Designing an antibody against a bacterial DUF4437 protein

The target is a bacterial protein containing a DUF4437 domain, and the sequence here may cover just one domain of it. The site spans several loops, parts of strands and a bit of helix, mixing hydrophobic and acidic side chains. The binder is an antibody Fv, numbered sequentially along each chain. All structures and changes in binding are computed, and none has been measured.

Target sequence: MKRVVAHTRELEWVDGPYPGVKMKVFPSDIESGTYTILLDVPPGARLEQHDEPLNEVFYILSGTVTIEGKACTEGTYYFTPAGMSHGPFETQEGCLILVTKFSR

Starting design: VH: QVQLVESGGGVVQPGRSLRLSCAASGFTFSEFGMHWVRQAPGKGLEWVAIIEWNGKKKYYADSVKGRFTISRDNSKNTLHLQMNSLRAEDTAIYYCARQLRGSDGRGFWAVMAVWGQGTTVTVSS VL: QSVLTQPPSVSEAPRQRVTISCSGSSSNIGGFPVNWYQQFPGKAPKLLIYYDSLRLSGVSDRFSGSKSGTSASLAISGLQSEDEAYYYCAAADSSSDSVVFGGGTKLTVL

This is the structural model for those sequences.
């Protein structure tokens, strides 16, 4: 593993795991199962509930996302342990989320 | 070393069954979605099935629905494909493939980072 | 007919640049990441490019991927004889709950 310093303007937006969702993938050892991505979730998006195989942290950078009926705004830290179900995630205005996934 | 090794291929008559196996090693098998992908002689790649990391959700190509069953045993690090009612058009090399991630998003399904060498299934009279 | 459309073959001289196209629809390439595989004769496929444009570790920076709308491209610069292979694009498809591949493109280095 190597130390990484990267500014988001150096990264490309690519299509993400859900329709309309874009992402930036930080340089990391993504193939090892630990990685960080920046998600741009468009207005009106709904990300379906699922069981998460990795530990996952969401940090809301801007906008609002409703997670399991709770409105989560800028500054919210949301941790899901590996094996736990989470979602659905919904946003009316759109949101920007930093996501880190890492092994148990 | 990360490795996938398929077995169970062979020559069978139409209408018969075969069961393919894929042994995984060198990684935490239970964290990853797994696929079967096949390739008929002289043809391109055809996706067959996916099973999620925990085995709860399975999806199949239309060409095999109702005849093939994907399964996994996370305690033995094995993936399986039960192939029933085999047809001549099922003749192919069958590859076991691991996703880059055990991702929940469908957009990540087509990211198959590790492949086995394949096992050959021939269906002929 | 493959759901994703690729030219059956492309060819170019050594040290030149070639592009391989992949055309799909809004249910696959238009909304989901495109990924590219290399396959040598008698060998298993190998992932080269994922998430539209990211290279798997160990893949030369001569390979690059891009996408616009429902069309994607794999570019290979500085062509070498060892680049001769079949190349496949792939993506998830929301309308069929499946993974779809292109028909494959045979690259010949002249």
């Amino acid at each position: 593993m190597k130390r990484v310093v990267a500014h988001t303007r150096e990264l490309e937006w690519v299509d993400g795991p859900y329709p309309g969702v874009k992402m930036k993938v930080f340089p990391s050892d993504i193939e090892s199962g630990t990685y960080t991505i920046l998600l741009d979730v468009p207005p009106g998006a709904r990300l379906e509930q699922h069981d998460e195989p990795l530990n996952e942290v969401f940090y809301i950078l801007s906008g609002t996302v409703t997670i399991e009926g709770k409105a989560c705004t800028e500054g919210t830290y949301y941790f899901t342990p590996a094996g736990m179900s989470h979602g659905p995630f919904e946003t009316q205005e759109g949101c920007l989320i930093l996501v880190t996934k890492f092994s148990r | 070393q990360v490795q996938l090794v398929e077995s169970g291929g062979g020559v069978v008559q139409p209408g018969r069954s075969l069961r393919l196996s894929c042994a995984a090693s060198g990684f935490t098998f239970s964290e990853f979605g797994m696929h079967w992908v096949r390739q008929a002689p002289g043809k391109g790649l055809e996706w067959v099935a996916i099973i999620e990391w925990n085995g709860k959700k399975k999806y199949y190509a239309d060409s095999v629905k109702g005849r093939f069953t994907i399964s996994r045993d996370n305690s033995k690090n094995t993936l399986h494909l039960q192939m029933n009612s085999l047809r001549a058009e099922d003749t192919a090399i069958y590859y076991c493939a691991r996703q880059l991630r055990g991702s929940d998003g469908r957009g990540f399904w087509a990211v198959m980072a590790v492949w086995g060498q394949g096992t050959t299934v021939t269906v002929s009279s | 007919q493959s759901v994703l459309t690729q030219p059956p073959s492309v060819s170019e001289a050594p040290r030149q640049r070639v592009t391989i196209s992949c055309s799909g629809s809004s249910s696959n390439i238009g909304g989901f990441p495109v990924n590219w595989y290399q396959q040598f004769p008698g060998k298993a496929p190998k992932l080269l490019i994922y998430y539209d444009s990211l290279r798997l570790s160990g893949v030369s920076d001569r390979f690059s991927g891009s996408k616009s709308g429902t069309s994607a491209s794999l570019a290979i610069s500085g062509l070498q004889s060892e680049d001769e292979a079949y190349y496949y694009c792939a993506a998830a498809d929301s309308s069929s709950d499946s993974v779809v591949f292109g028909g494959g493109t045979k690259l010949t280095v002249l």

Each mutant is built on, and compared with, the best design so far, called the working design.

Does changing light-chain Tyr50 to Ile and Ser57 to Tyr improve on the start? Tyr50 rests against target Ile30, while Ser57 has no lasting contact. No, predicted binding is weaker. Neither new side chain holds onto the target, so isoleucine may simply lack the reach of the tyrosine ring.

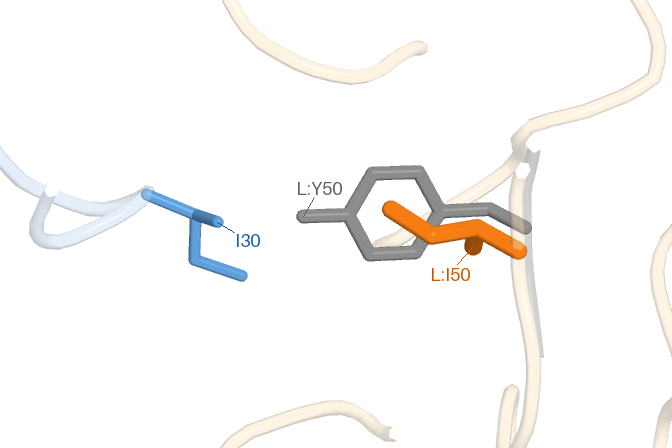
Light-chain Tyr50 to Ile near target Ile30, with the old side chain gray, the new one orange and the target blue. Only one of the repeated predictions is pictured each time, with dashes for its possible hydrogen bonds; the text follows the consensus of the predictions, so the two can differ.

Heavy-chain Asp104 to His with Phe108 to Ile: gain, loss or wash? Asp104 pairs with target Lys101 but sits near the like-charged Glu52, and Phe108 lies against target Pro17 and Met23. A predicted loss. His104 hydrogen bonds to target His50, Glu52 and the Asp51 backbone, but Ile108 only grazes Pro17. Lost hydrophobic packing may outweigh the new bonds.

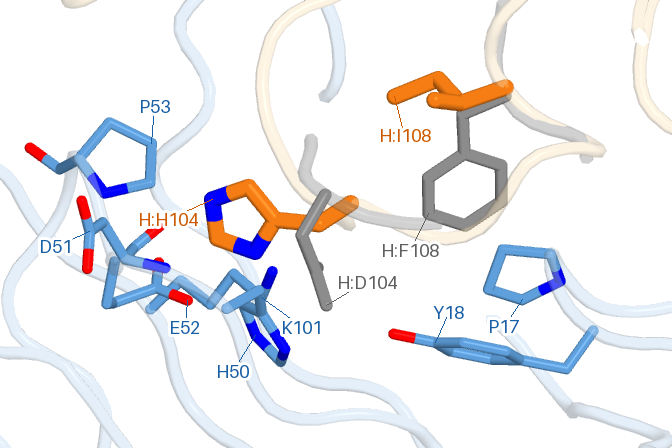
Heavy-chain Asp104 to His and Phe108 to Ile, with target Pro17, His50, Glu52 and Lys101.

True or false: heavy-chain Asp104 to Ser with light-chain Ser94 to Tyr weakens binding? Asp104 sits between opposite target charges, and Ser94 makes no stable contact. False, predicted binding improves. Ser104 nestles against target Pro53, and Tyr94 reaches target Pro19. Shedding the repulsion from Glu52 may be worth the lost salt bridge, and aromatic rings pack well on proline. Both mutations enter the working design.

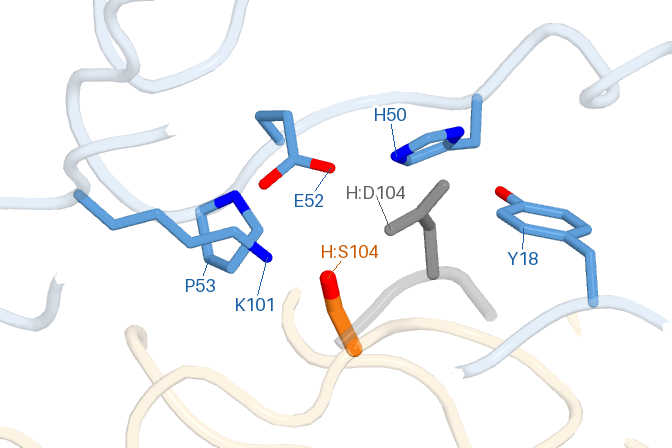
Heavy-chain Asp104 to Ser, with target Glu52, Pro53 and Lys101.

Does heavy-chain Phe108 to Leu with light-chain Leu56 to Val beat the working design? Phe108 covers target Gly16, Pro17 and Met23, while Leu56 has no regular partner. No, the prediction is about level. Leu108 keeps only Pro17, and Val56 remains free. New hydrogen bonds from heavy-chain Arg101 to target Glu31, Ser32 and Tyr35 may compensate. Neither mutation is kept.

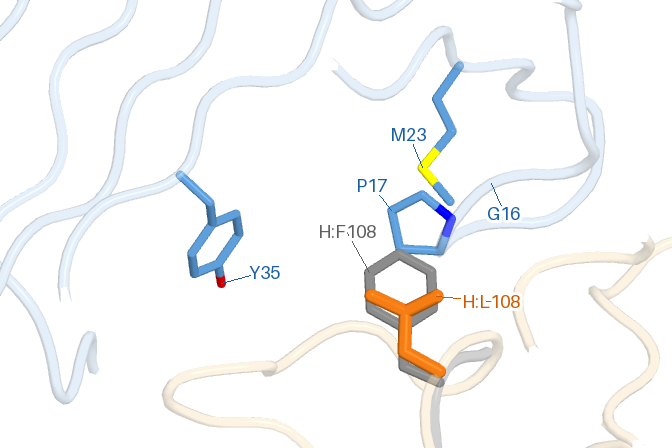
Heavy-chain Phe108 to Leu, with target Gly16, Pro17 and Met23.

Do heavy-chain Phe108 to Tyr and light-chain Asp52 to Asn help, hurt or change nothing? Phe108 covers that same patch, and Asp52 hydrogen bonds to the backbone of target Asp15 despite their matching charges. They hurt predicted binding badly. Tyr108 retains only Pro17, Asn52 loses the bond, and light-chain contacts with target Tyr18 and Pro19 disappear. The added hydroxyl may fit poorly, though either mutation could be responsible.

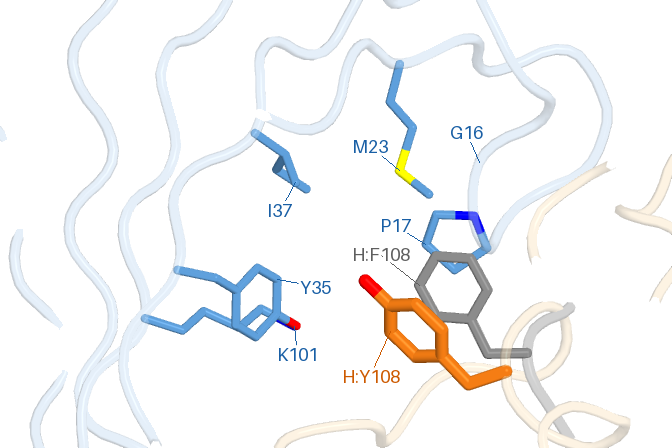
Heavy-chain Phe108 to Tyr, with target Gly16, Pro17, Met23 and Tyr35.

Is it true that heavy-chain Asn54 to Arg with Ser104 to Lys binds less well? Asn54 hydrogen bonds to target Asp51, and Ser104 touches target Pro53. True, according to the prediction. Arg54 forms a salt bridge with Asp51, but heavy-chain Lys56 loses its own, so one bridge merely replaces another. Lys104 reaches target Glu52 yet probably pays for approaching target Lys101.

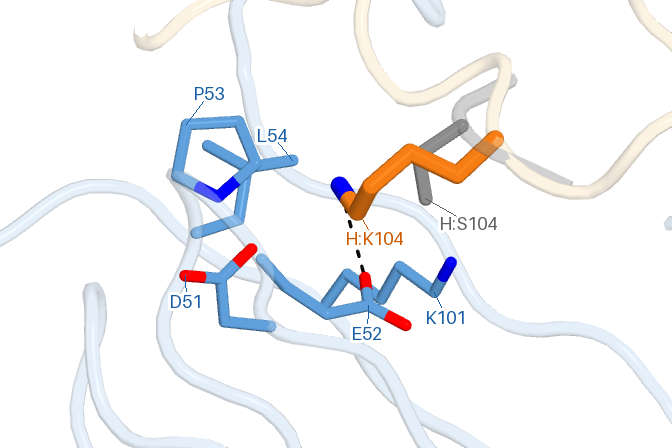
Heavy-chain Ser104 to Lys, with target Glu52, Pro53 and Lys101.

Is it an improvement to combine heavy-chain Arg101 to Gln, heavy-chain Arg106 to Ile and light-chain Ser53 to Tyr? Arg101 hydrogen bonds to target Ser103 and the Gly33 backbone, Arg106 skims target Pro17 and Glu48, and Ser53 skims target Val14. Yes, modelled binding is stronger. Gln101 lies against target Tyr35, and Ile106 makes a backbone-to-backbone bond with Pro17. Tyr53 covers target Glu12 and Val14 and bonds to the Glu12 backbone. Heavy-chain Ser103 also gains bonds to target Tyr35 and Lys101. The broader fit probably helps, though the credit cannot be divided. All three mutations carry forward.

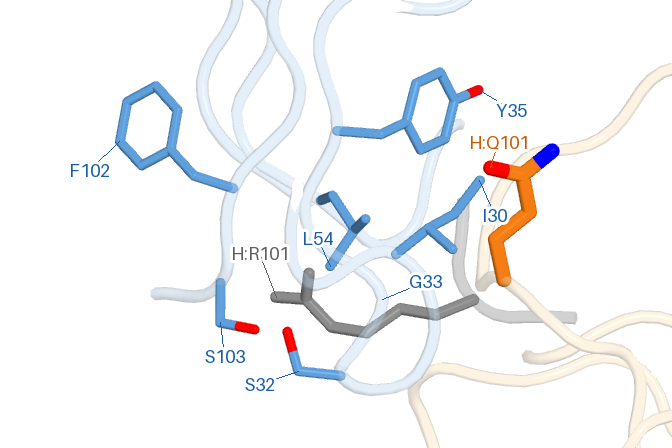
Heavy-chain Arg101 to Gln, with target Ile30, Gly33, Tyr35 and Ser103.

What about light-chain Gly31 to Thr with Ser57 to Lys: better, worse or even? Gly31 brushes target Asp15 and Gly16, and Ser57 has no consistent contact. About even, by prediction. Thr31 meets target Pro19 and Lys57 finds no partner, while heavy-chain Ser103 stops packing against target Tyr35. The small changes may cancel, and the working design stands.

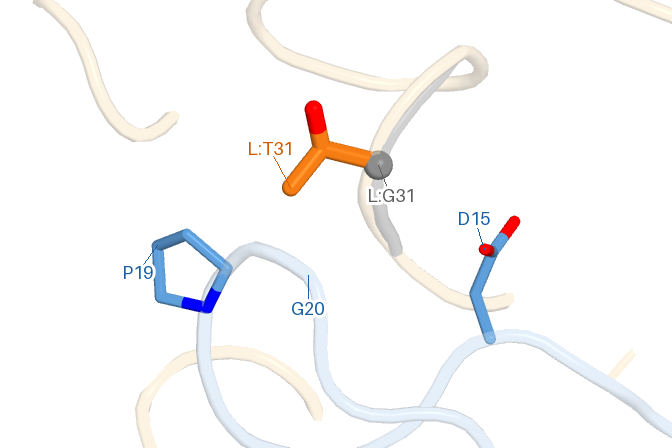
Light-chain Gly31 to Thr, with target Asp15, Pro19 and Gly20.

True or false: light-chain Leu54 to Tyr with Ser57 to Leu sets binding back? Leu54 sits against target Val25, and Ser57 is unengaged. True, and the predicted drop is large. Tyr54 keeps Val25 and bonds to its backbone, and Leu57 finds nothing. However, light-chain Tyr53 loses its bond to target Glu12, and heavy-chain Ser104 loses its backbone bond to target Glu52. The bigger ring may unsettle the wider fit.

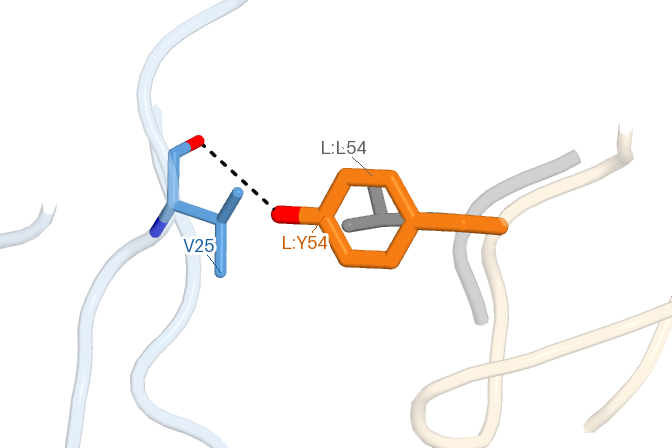
Light-chain Leu54 to Tyr beside target Val25.

Do heavy-chain Gly105 to Pro, heavy-chain Phe108 to Pro and light-chain Leu54 to Ile outperform the working design? Gly105 grazes target Pro17 and Tyr18, Phe108 covers target Pro17 and Met23, and Leu54 meets target Val25. No, predicted binding falls. Pro108 and Ile54 preserve those contacts, but Pro105 has none, and heavy-chain Ser103 lets go of target Tyr35. Two rigid prolines may distort the CDR-H3 loop.

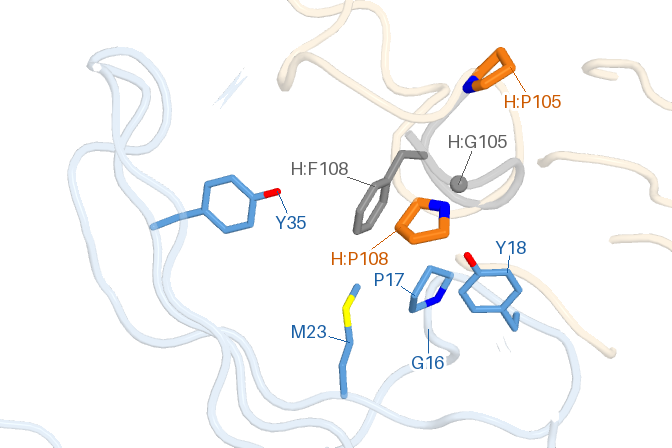
Heavy-chain Gly105 to Pro and Phe108 to Pro, with target Pro17, Tyr18 and Met23.

Light-chain Tyr50 to Trp with Tyr51 to His: gain, loss or wash? Tyr50 now only brushes target Ile30, while Tyr51 lies on target Met23 and Val25. A large predicted loss. Trp50 reaches Val25 and Ile30, and His51 touches target Val14, Asp15 and Met23. But the antibody shifts, breaking the bonds from heavy-chain Trp53 and Lys56 to target Asp51. Local gains seem to come at the expense of distant contacts.

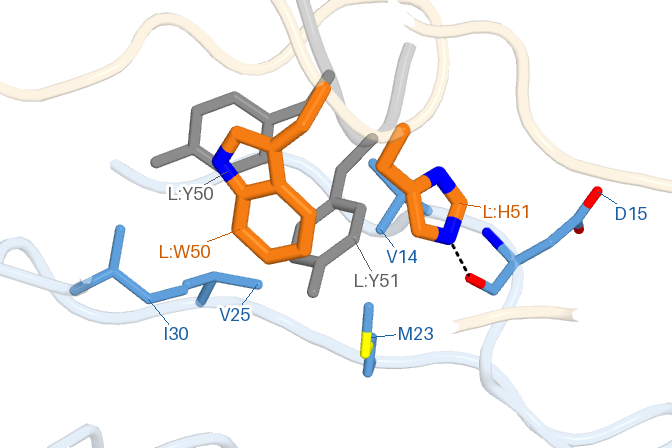
Light-chain Tyr50 to Trp and Tyr51 to His, with target Asp15, Met23, Val25 and Ile30.

Is it true that binding suffers with heavy-chain Gly105 to Asn, heavy-chain Phe108 to Ala and light-chain Leu54 to Val? The originals still graze target Pro17 and Tyr18, cover Pro17 and Met23, and meet Val25, respectively. True, predicted binding falls sharply. Asn105 hydrogen bonds to target Tyr18 and His50, but Ala108 loses contact, Val54 hardly reaches Val25, and heavy-chain Ser103 leaves target Tyr35. Shrinking two hydrophobic side chains probably leaves gaps.

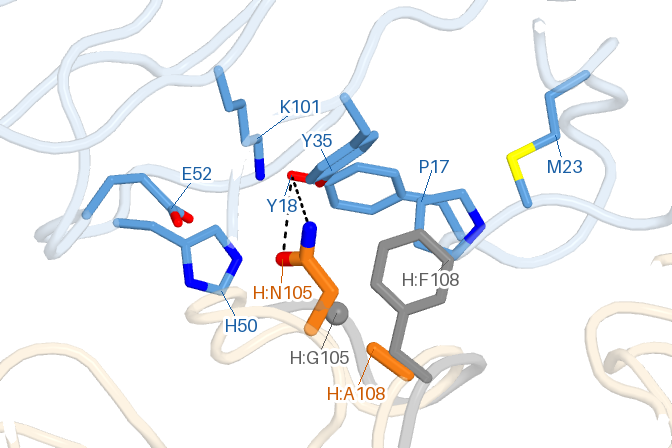
Heavy-chain Gly105 to Asn and Phe108 to Ala, with target Pro17, Tyr18, Met23 and His50.

Does heavy-chain Gly102 to Asn with Ser104 to Arg come out ahead? Gly102 skims target Glu52, Pro53 and Leu54, and Ser104 hydrogen bonds to Glu52. No, it is predicted to bind far less well. Asn102 touches Pro53, while Arg104 extends to target Tyr18, Glu48 and His50. The antibody moves, and heavy-chain Ser103 again loses target Tyr35, suggesting little room for bulk here.

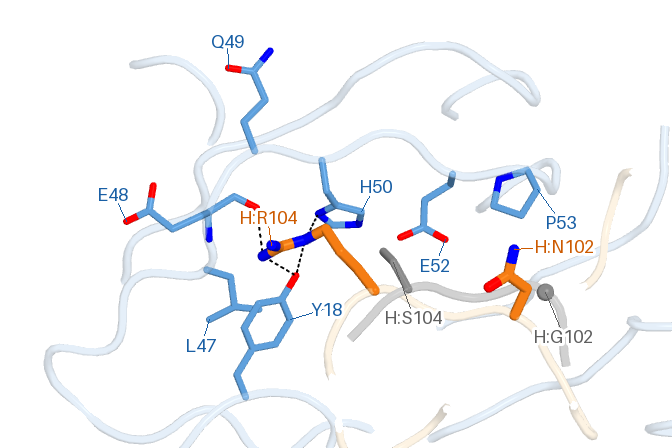
Heavy-chain Gly102 to Asn and Ser104 to Arg, with target Tyr18, Glu48, His50 and Pro53.

Do heavy-chain Ser103 to Gly and light-chain Pro33 to Ser help, hurt or change nothing? Ser103 hydrogen bonds to target Tyr35 and Lys101, and Pro33 leans on target Asp15. Predicted binding hardly changes. Gly103 gives up both bonds, but the heavy-chain Gly102 backbone picks up Tyr35, and Ser33 bonds to the Asp15 backbone. These may balance out, and the pair is set aside.

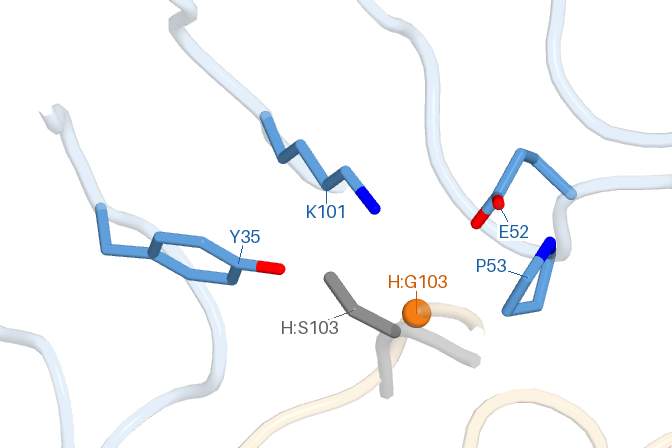
Heavy-chain Ser103 to Gly, with target Tyr35, Glu52, Pro53 and Lys101.

True or false: light-chain Gly31 to Ala with Pro33 to Ser lowers affinity? Gly31 brushes target Asp15 and Gly16, and Pro33 rests on Asp15. False, predicted affinity rises. Both new residues only graze Asp15, which explains little. Indirect effects may matter, since light-chain Asp52 no longer sits close to Asp15's negative charge, and heavy-chain Gln101 gains target Ile30. Both mutations join the working design.

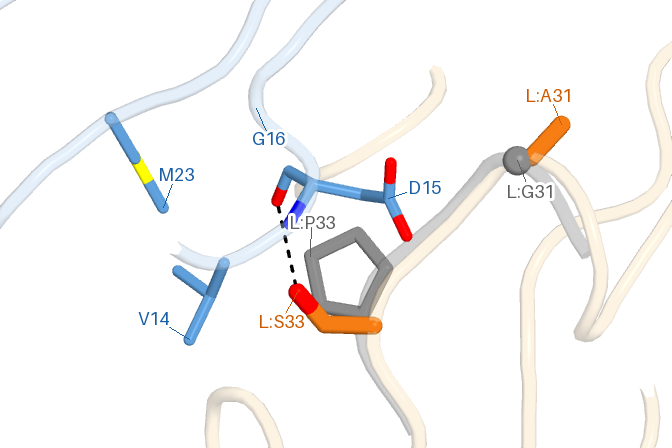
Light-chain Gly31 to Ala and Pro33 to Ser, with target Val14, Asp15 and Gly16.

Do heavy-chain Gln101 to Leu, light-chain Gly30 to Glu and light-chain Tyr51 to Arg bring an improvement? Gln101 touches target Ile30 and hydrogen bonds to target Tyr35, Gly30 skims target Asp15, and Tyr51 covers target Met23 and Val25. No, modelled binding is much weaker. Leu101 keeps the packing but loses the bond, and Arg51 lays a charged side chain across target Val14, Met23 and Val25. Glu30 grazes Asp15, and light-chain Asp52 is close to that acid again. Any of these could contribute.

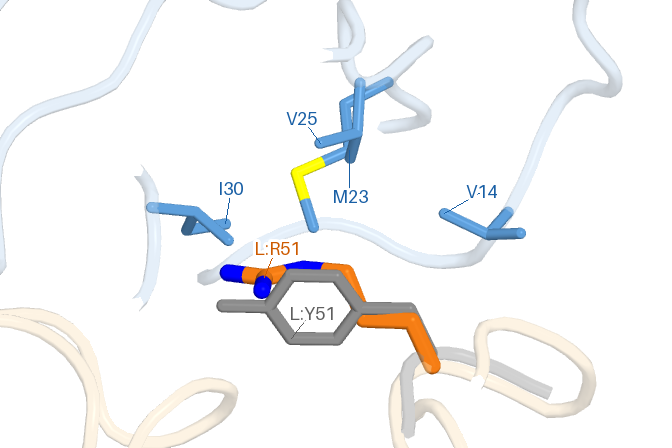
Light-chain Tyr51 to Arg, with target Val14, Met23, Val25 and Ile30.

The best design overall carries heavy-chain Arg101 to Gln, Asp104 to Ser and Arg106 to Ile, plus light-chain Gly31 to Ala, Pro33 to Ser, Ser53 to Tyr and Ser94 to Tyr. It is predicted to bind far better than the start, with a confidently modelled interface.

Final design: VH: QVQLVESGGGVVQPGRSLRLSCAASGFTFSEFGMHWVRQAPGKGLEWVAIIEWNGKKKYYADSVKGRFTISRDNSKNTLHLQMNSLRAEDTAIYYCARQLQGSSGIGFWAVMAVWGQGTTVTVSS VL: QSVLTQPPSVSEAPRQRVTISCSGSSSNIGAFSVNWYQQFPGKAPKLLIYYDYLRLSGVSDRFSGSKSGTSASLAISGLQSEDEAYYYCAAADYSSDSVVFGGGTKLTVL

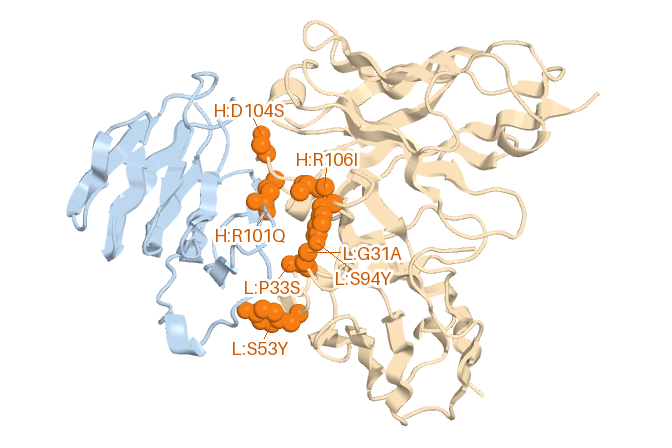
The final complex, with the target pale blue, the binder pale orange and side chains that differ from the start as orange spheres.

So what does this target want? Since mutations always came in groups, each preference is an inference. The predictions favor aromatic and hydrophobic cover for target Val14, Pro17, Pro19, Met23, Val25 and Ile30. That means tyrosines at light-chain 50, 51, 53 and 94, light-chain Phe32 and Leu54, and heavy-chain Phe108, where only leucine appeared in a replacement that broke even.

Around target Tyr35, Glu52 and Lys101, they favor neutral polar residues, with Gln at heavy-chain 101 and small ones from 102 to 105, especially Ser104. The backbone of heavy-chain 106 and 107 holds target Pro17, and heavy-chain Trp53 covers target Asp51 to Pro53. Heavy-chain Lys56 and light-chain Lys67 pair with target Asp51 and Asp15, respectively.

The predictions argue against charge or bulk at heavy-chain 104, prolines in that loop, shrinking the hydrophobic contacts and adding acid near target Asp15. They also warn against larger side chains that gain nearby contacts while disturbing the rest of the interface.